# Fitting a nanobody to a Colletotrichum hypersensitive response-inducing protein

How does a binder cover a surface crowded with carboxylates, which are costly to take out of water? That was the problem posed by this site on the hypersensitive response-inducing protein from Colletotrichum, where acidic loops lay alongside an arginine and a small nonpolar patch. All structures and binding effects described here came from computation, and none was measured.

Target sequence: MHFTTATAGLLALAATASATSVVGTIKLFYDPASNCTGTPVPFEGTGKSLDVPSDYLNQCQLVPPAVDNHTYERFSATGLIPRFSFELYTDADCQDLATNASNVCVSDVVSYIARLA

Starting nanobody (VHH): EVQLVESGGGLVQPGRSLTLSCAASGFTSSVRHMGWYRQAPGKQRELVAAIIGGKTKYADSVKGRFTISRDNAKNSIYLQMNSLRPEDTALYYCAKHRPLYSLFVSESDVRYWGQGTQVTVSS

In silico complex, binder last:
Amino acid sequence: MHFTTATAGLLALAATASATSVVGTIKLFYDPASNCTGTPVPFEGTGKSLDVPSDYLNQCQLVPPAVDNHTYERFSATGLIPRFSFELYTDADCQDLATNASNVCVSDVVSYIARLA
Amino acid sequence: EVQLVESGGGLVQPGRSLTLSCAASGFTSSVRHMGWYRQAPGKQRELVAAIIGGKTKYADSVKGRFTISRDNAKNSIYLQMNSLRPEDTALYYCAKHRPLYSLFVSESDVRYWGQGTQVTVSS
């Protein structure tokens, strides 16, 4: 009656730290002529999709600048479900609203707020 | 393509006022990260005023005399220049910056330039 229980202690540490829900996505396009259709992909040089975690609800967040000597030129956002929405702003303090509508393509976005209705 | 078209330059006497306009057109351009620069003969081009996401910055030499403004519906920015001095004589350029996160504005952040409009202040 000898069972060596491998301690699951290593498992418990990893499972608790990462549980966040995605509330929506911001699409960031390099092409100034983009109408924000499709999904921007870094490998194709079209931009990036930013998944927004629930931890960011109702908080002013900065759009990360591009890191490869690129500039994001066009921006749109949508909630994972209709109750989530996004306010896209052209200043860093979330004061100068560009749009609060889902999937509207705008320019000059540097900050945002995710909302739950 | 983004195009910037300045207008409103001219010859004026010292102490008078002038309004410059810049209309932006082309691929869905926005006037929320814009500025005015000027270059006097023999001088380096310098920032005069910028509007960055609703916040404004002015060169010290024009504070209290010049006002930058925007009209999002007309996709245009303006520079109201009051109490003009001979030292304000320069070629004035409209500029659109890449999206900026602060008022640390540099000419190296400019993505598009207008052709410029001349302002001459002399008696």

Numbering runs sequentially along each chain and follows no antibody scheme. Residues belong to the nanobody unless identified as the target's, and each mutant was compared with the baseline, the best design up to that point.

## The CDR2 salt bridge and the CDR3 tyrosine

K55→R changed a CDR2 lysine that formed a salt bridge with target D93. It was strongly disfavored by the calculation, and no reliable pose emerged. Since the charge was conserved, the bulk or hydrogen-bond geometry of arginine may have been the difficulty.

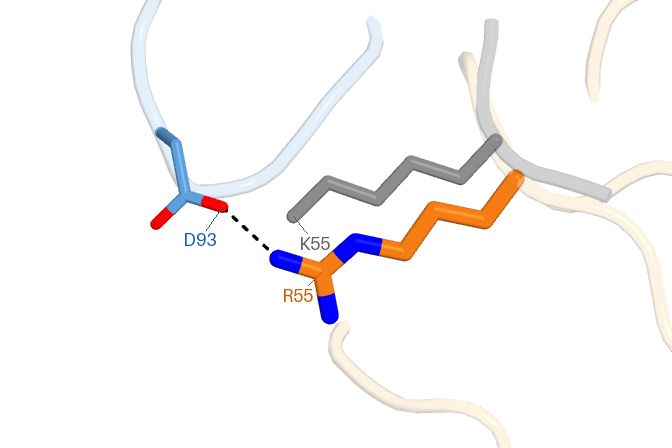
K55→R is shown beside target D93, with the old side chain gray, the new one orange and the target blue. Each close-up shows one of several predicted models, with close polar atoms joined by dashes; the text goes by what most predictions agree on, which may be fewer bonds.

Y101→V replaced a CDR3 tyrosine that lay against target L62, V63, P65 and V110 and hydrogen-bonded to the backbone of target V63. The mutant was a poorer predicted binder. Valine kept only the contact with target V110, probably because it was too short to span the patch, and it had no hydroxyl to offer the backbone.

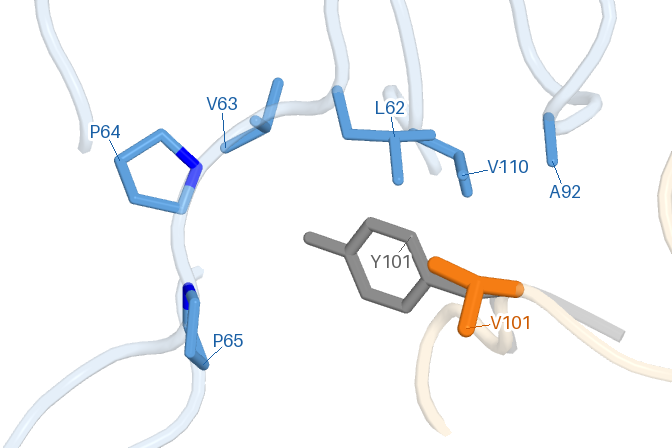
Y101→V is shown with target L62, V63, P64, P65, A92 and V110.

## The CDR2 glycine and the flanking loops

T28→L and G53→R came together. In CDR1, T28 hydrogen-bonded to and rested against target R74, while G53 in CDR2 grazed target T90, D91 and D96. A large predicted loss followed, with no dependable model of the complex. Removing the hydroxyl or crowding the glycine site could each have contributed.

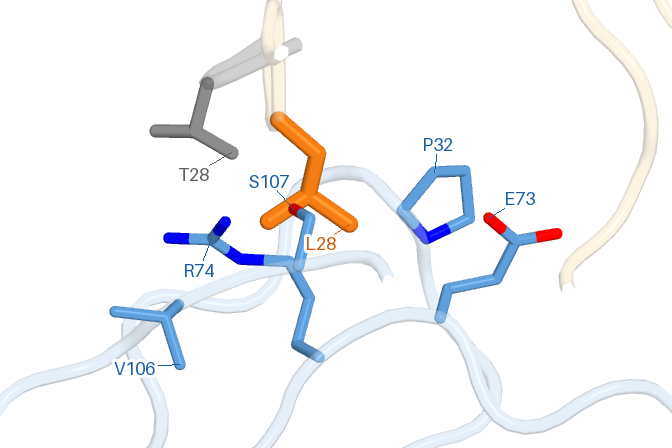
T28→L is overlaid on the baseline pose near target P32, E73, R74, V106 and S107.

G53→L altered the same glycine, this time with R98→Y at a CDR3 arginine that only brushed target T71. The predicted effect was strongly negative. The nanobody could not be placed with confidence, so no contacts were available to explain the result.

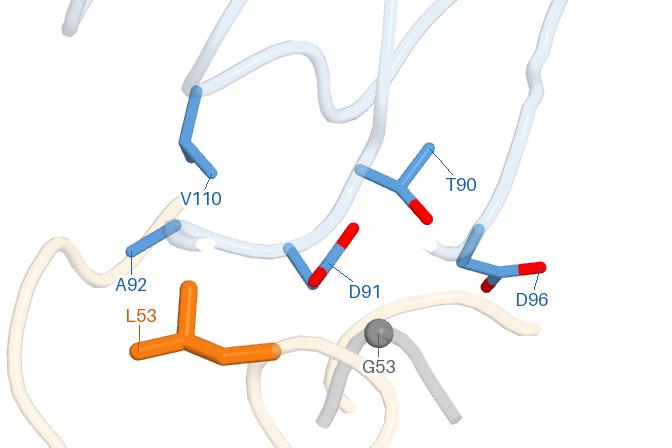
G53→L is overlaid on the baseline pose with target T90, D91, A92, D96 and V110.

## The base and middle of CDR3

H97→L and Y112→K changed opposite ends of CDR3. H97 had no consistent target contact, and Y112 just reached target P32. This pair was favored by the calculation and became the baseline. L97 lightly touched target D108, and K112 had no regular partner. Elsewhere, T28 gained a hydrogen bond to the backbone of target P32 and contact with target A33, while R32 settled against target D108. An indirect adjustment of the loops seems plausible, though neither mutation can be credited alone.

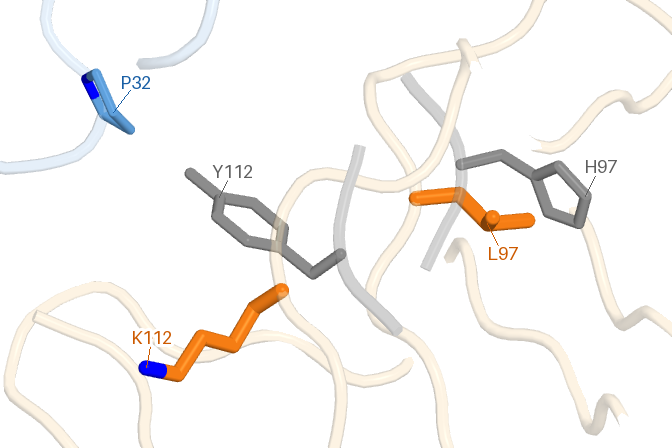
H97→L and Y112→K are shown with target P32.

G53→A added a methyl group at the CDR2 glycine, and its companion P99→N replaced a CDR3 proline nestled against target E73, F75 and D108. The mutant underperformed badly in silico and gave no trustworthy pose. Proline may have supplied both packing and loop rigidity, but its role could not be separated from that of the glycine.

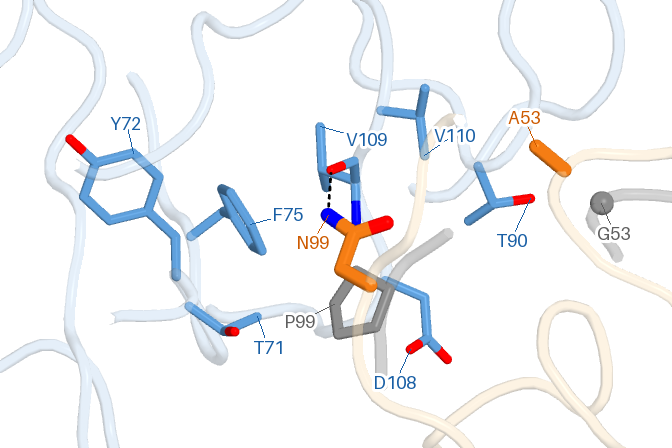
P99→N and G53→A appear with target T71, Y72, F75, T90, D108, V109 and V110.

Y101→V was tried again on this baseline, where the tyrosine contacted target V63, P65 and V110 and retained its hydrogen bond to the target backbone. This time the predicted loss was large, and the binding geometry was unresolved. The missing ring and hydroxyl probably mattered again, with a cost that depended on the surrounding sequence.

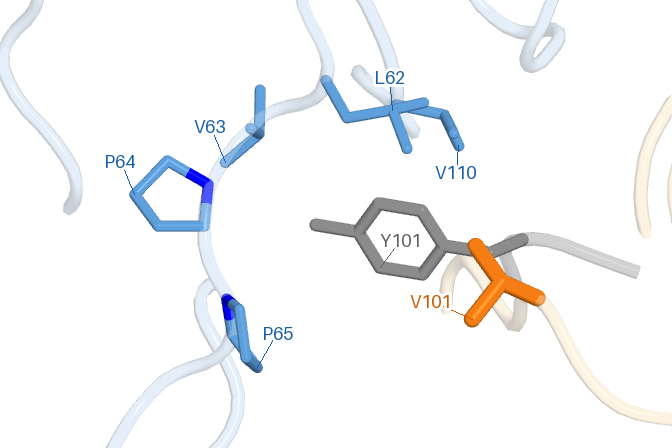
Y101→V appears among target L62, V63, P64, P65 and V110.

## CDR1 and the nonpolar patch

T28→W and H33→D both fell in CDR1. T28 sat against target P32, A33 and R74, with hydrogen bonds to the target P32 backbone and, through its own backbone, to target S107. H33 bonded to the target T90 backbone and met target D108 through packing and a main-chain hydrogen bond. The calculation strongly disfavored the pair and yielded no credible pose. Tryptophan may have been too bulky, and aspartate may have been repelled by target D108.

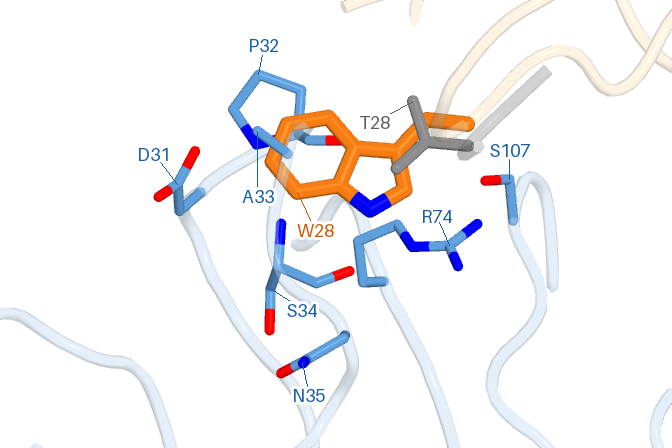
T28→W is overlaid on the baseline pose with target D31, P32, A33, S34, N35, R74 and S107.

Y101→I put an aliphatic side chain somewhat longer than valine where tyrosine covered target V63, P65 and V110. The mutant was a much poorer predicted binder, with no convincing placement. Hydrophobicity alone apparently could not replace the reach, flat shape and hydrogen bonding of tyrosine.

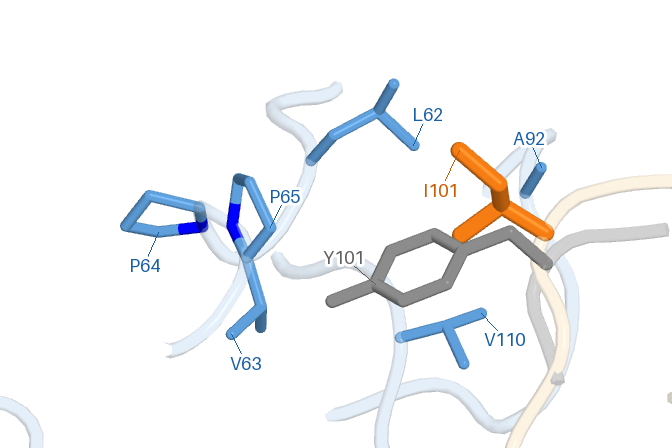
Y101→I is shown with target L62, V63, P64, P65 and V110.

T28→S removed a methyl group from the threonine beside target P32, A33 and R74, and S30→E replaced a CDR1 serine that hydrogen-bonded to target D108. The result was a predicted gain, and both mutations were carried forward. S28 only skimmed target P32, R74 and S107, as E30 did target V106. R32 exchanged its packing against target D108 for a backbone hydrogen bond to it, P99 gained contact with target T71, and framework R70 lost its salt bridge to target D96. These mixed changes did not clearly explain the gain.

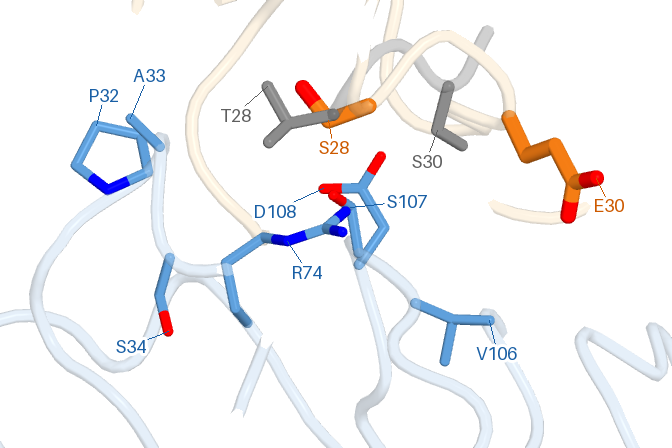
T28→S and S30→E appear with target P32, A33, S34, R74, V106, S107 and D108.

## The CDR3 edge and the target arginine

K112→L removed a charge at the end of CDR3, where lysine had no consistent target partner. The mutant outperformed the baseline in silico and replaced it. Leucine had no regular partner either, but S29 gained a hydrogen bond to target R74 while F27 lost contact with target N35. The benefit was presumably indirect, perhaps through loop conformation.

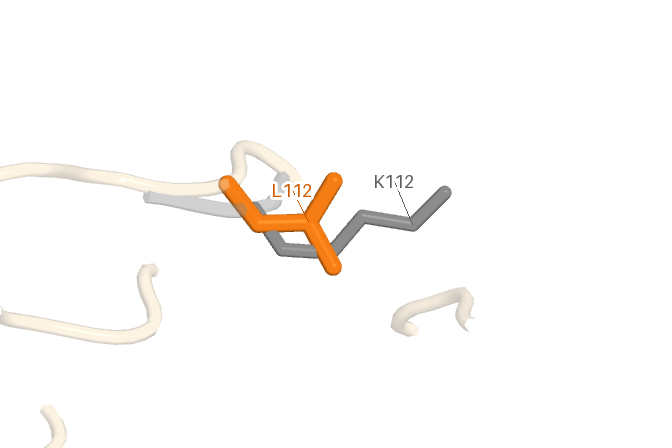
K112→L is shown with no target residue near enough to draw.

S28→T restored threonine where serine now hydrogen-bonded to target R74, and Y101→T replaced the tyrosine lying across target V63, P65 and V110. The predicted effect was negative. T28 kept the bond to target R74, whereas T101 touched only target V110 and lacked the bond to the target V63 backbone. Position 101 was the likelier cause, since a hydroxyl on so short a side chain probably could not reach, although this mutant did not isolate it.

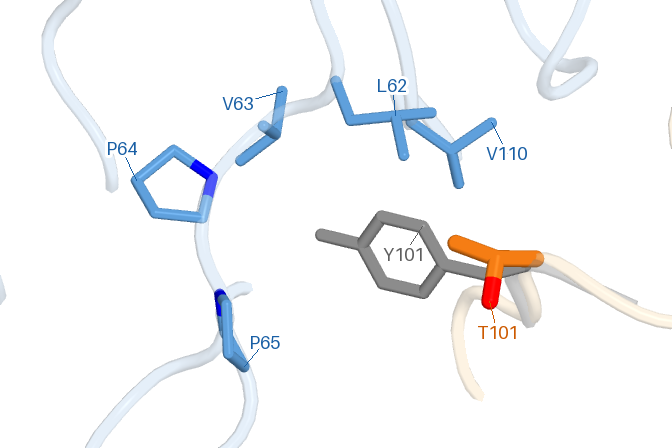
Y101→T is shown with target L62, V63, P64, P65 and V110.

## Around the target carboxylates

G53→S changed the glycine bordering target T90, D91 and D96, while L112→Y restored tyrosine at a position without regular target contact. Together they produced a predicted loss. Yet S53 hydrogen-bonded to target T90 and D96 and pressed against target T90 and D91, and Y112 rested on target P32. R32 gained a hydrogen bond to target T90, the G54 backbone bonded to target D96, and Y101 reached target L62, but a salt bridge between R32 and target D96 disappeared. The added contacts may not have repaid that loss and the cost of burying polar groups.

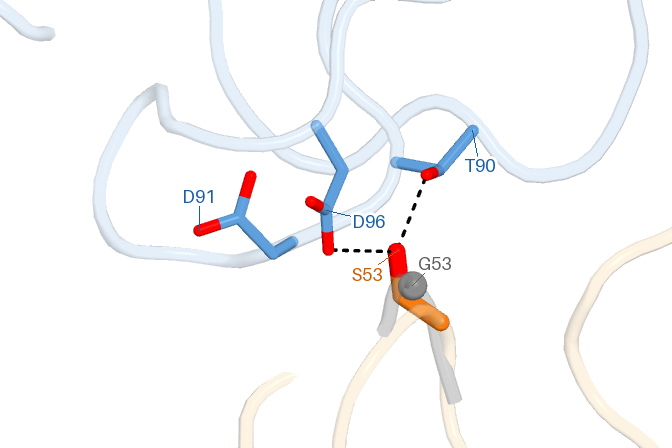
G53→S is shown beside target T90, D91 and D96.

H33→N altered the histidine between target T90 and D108, and R111→D reversed the charge of a CDR3 arginine paired with target E73. This mutant was a far poorer predicted binder, and its orientation remained uncertain. Setting a carboxylate opposite target E73 was probably costly, though losing the histidine ring could also have mattered.

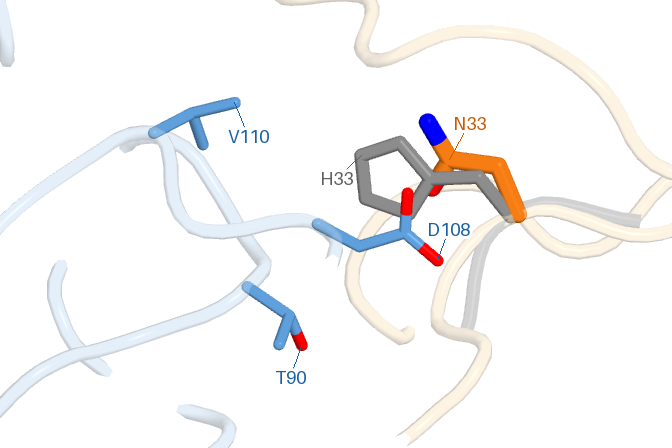
H33→N is overlaid on the baseline pose with target T90, D108 and V110.

G53→T placed a branched side chain at the glycine next to target T90, D91 and D96, and V105→E changed a CDR3 valine with no persistent target contact. A large predicted loss resulted, without a reliable complex. Crowding or backbone strain at position 53 would fit the other substitutions there, but the extra negative charge could not be ruled out.

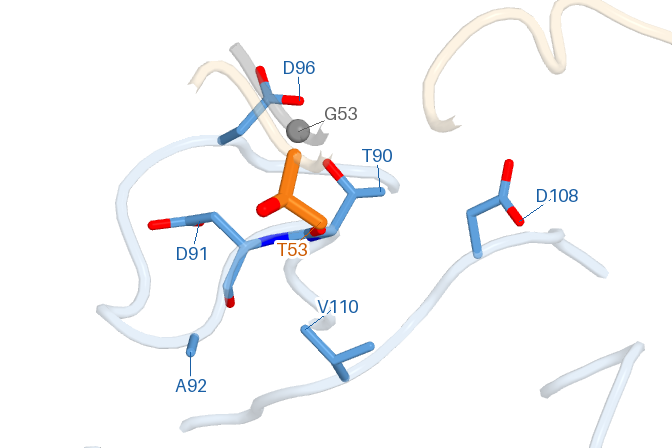
G53→T is overlaid on the baseline pose with target T90, D91, A92, D96, D108 and V110.

K96→I and L100→Y were both in CDR3, where K96 formed a salt bridge with target D108 and L100 grazed target V110. The pair was heavily disfavored by the calculation, and no firm pose was found. Depriving target D108 of a countercharge was a plausible cause, with the bulk of tyrosine another possibility.

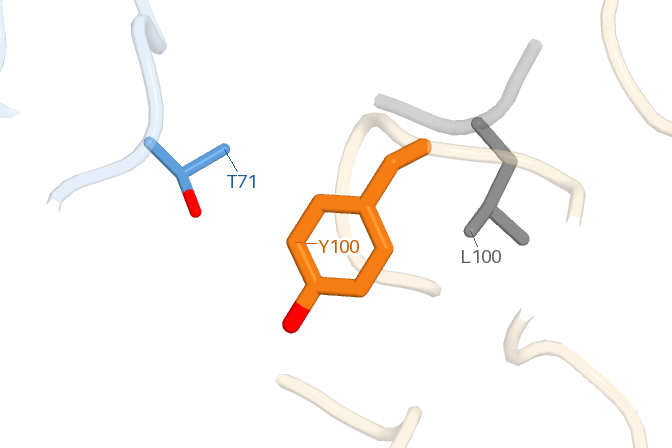
L100→Y is overlaid on the baseline pose near target T71.

## The whole interface

The best design was the K112→L mutant, which differed from the start by T28→S, S30→E, H97→L and Y112→L. It was a much better predicted binder than the starting nanobody, with a confidently modelled interface.

Final nanobody: EVQLVESGGGLVQPGRSLTLSCAASGFSSEVRHMGWYRQAPGKQRELVAAIIGGKTKYADSVKGRFTISRDNAKNSIYLQMNSLRPEDTALYYCAKLRPLYSLFVSESDVRLWGQGTQVTVSS

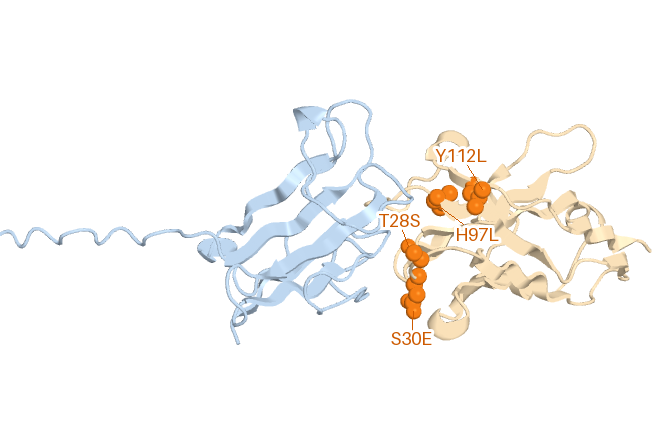
The final complex is shown with the target pale blue, the nanobody pale orange and the side chains that differ from the start as orange spheres.

The predictions favored keeping positive side chains opposite the target's carboxylates: K55 at target D93, K96 at target D108, R111 at target E73 and R32 at target D96. Shape apparently counted too, since arginine could not stand in for K55. Tyrosine was preferred at position 101, where it covered the nonpolar patch and bonded to the target backbone. H33 and P99 packed around target D108, and the small hydroxyl side chains of S28 and S29 engaged target R74. At position 112, leucine was favored over lysine despite making no regular target contact.

The predictions argued against shorter, nonaromatic residues at 101. They also disfavored every mutant with a side chain at 53, a bulky residue at 28, or aspartate at 33 or 111, though those changes always came with a second mutation. The favored approach was to preserve the charged anchors, G53 and Y101, and to vary the edge of CDR1 and the base of CDR3.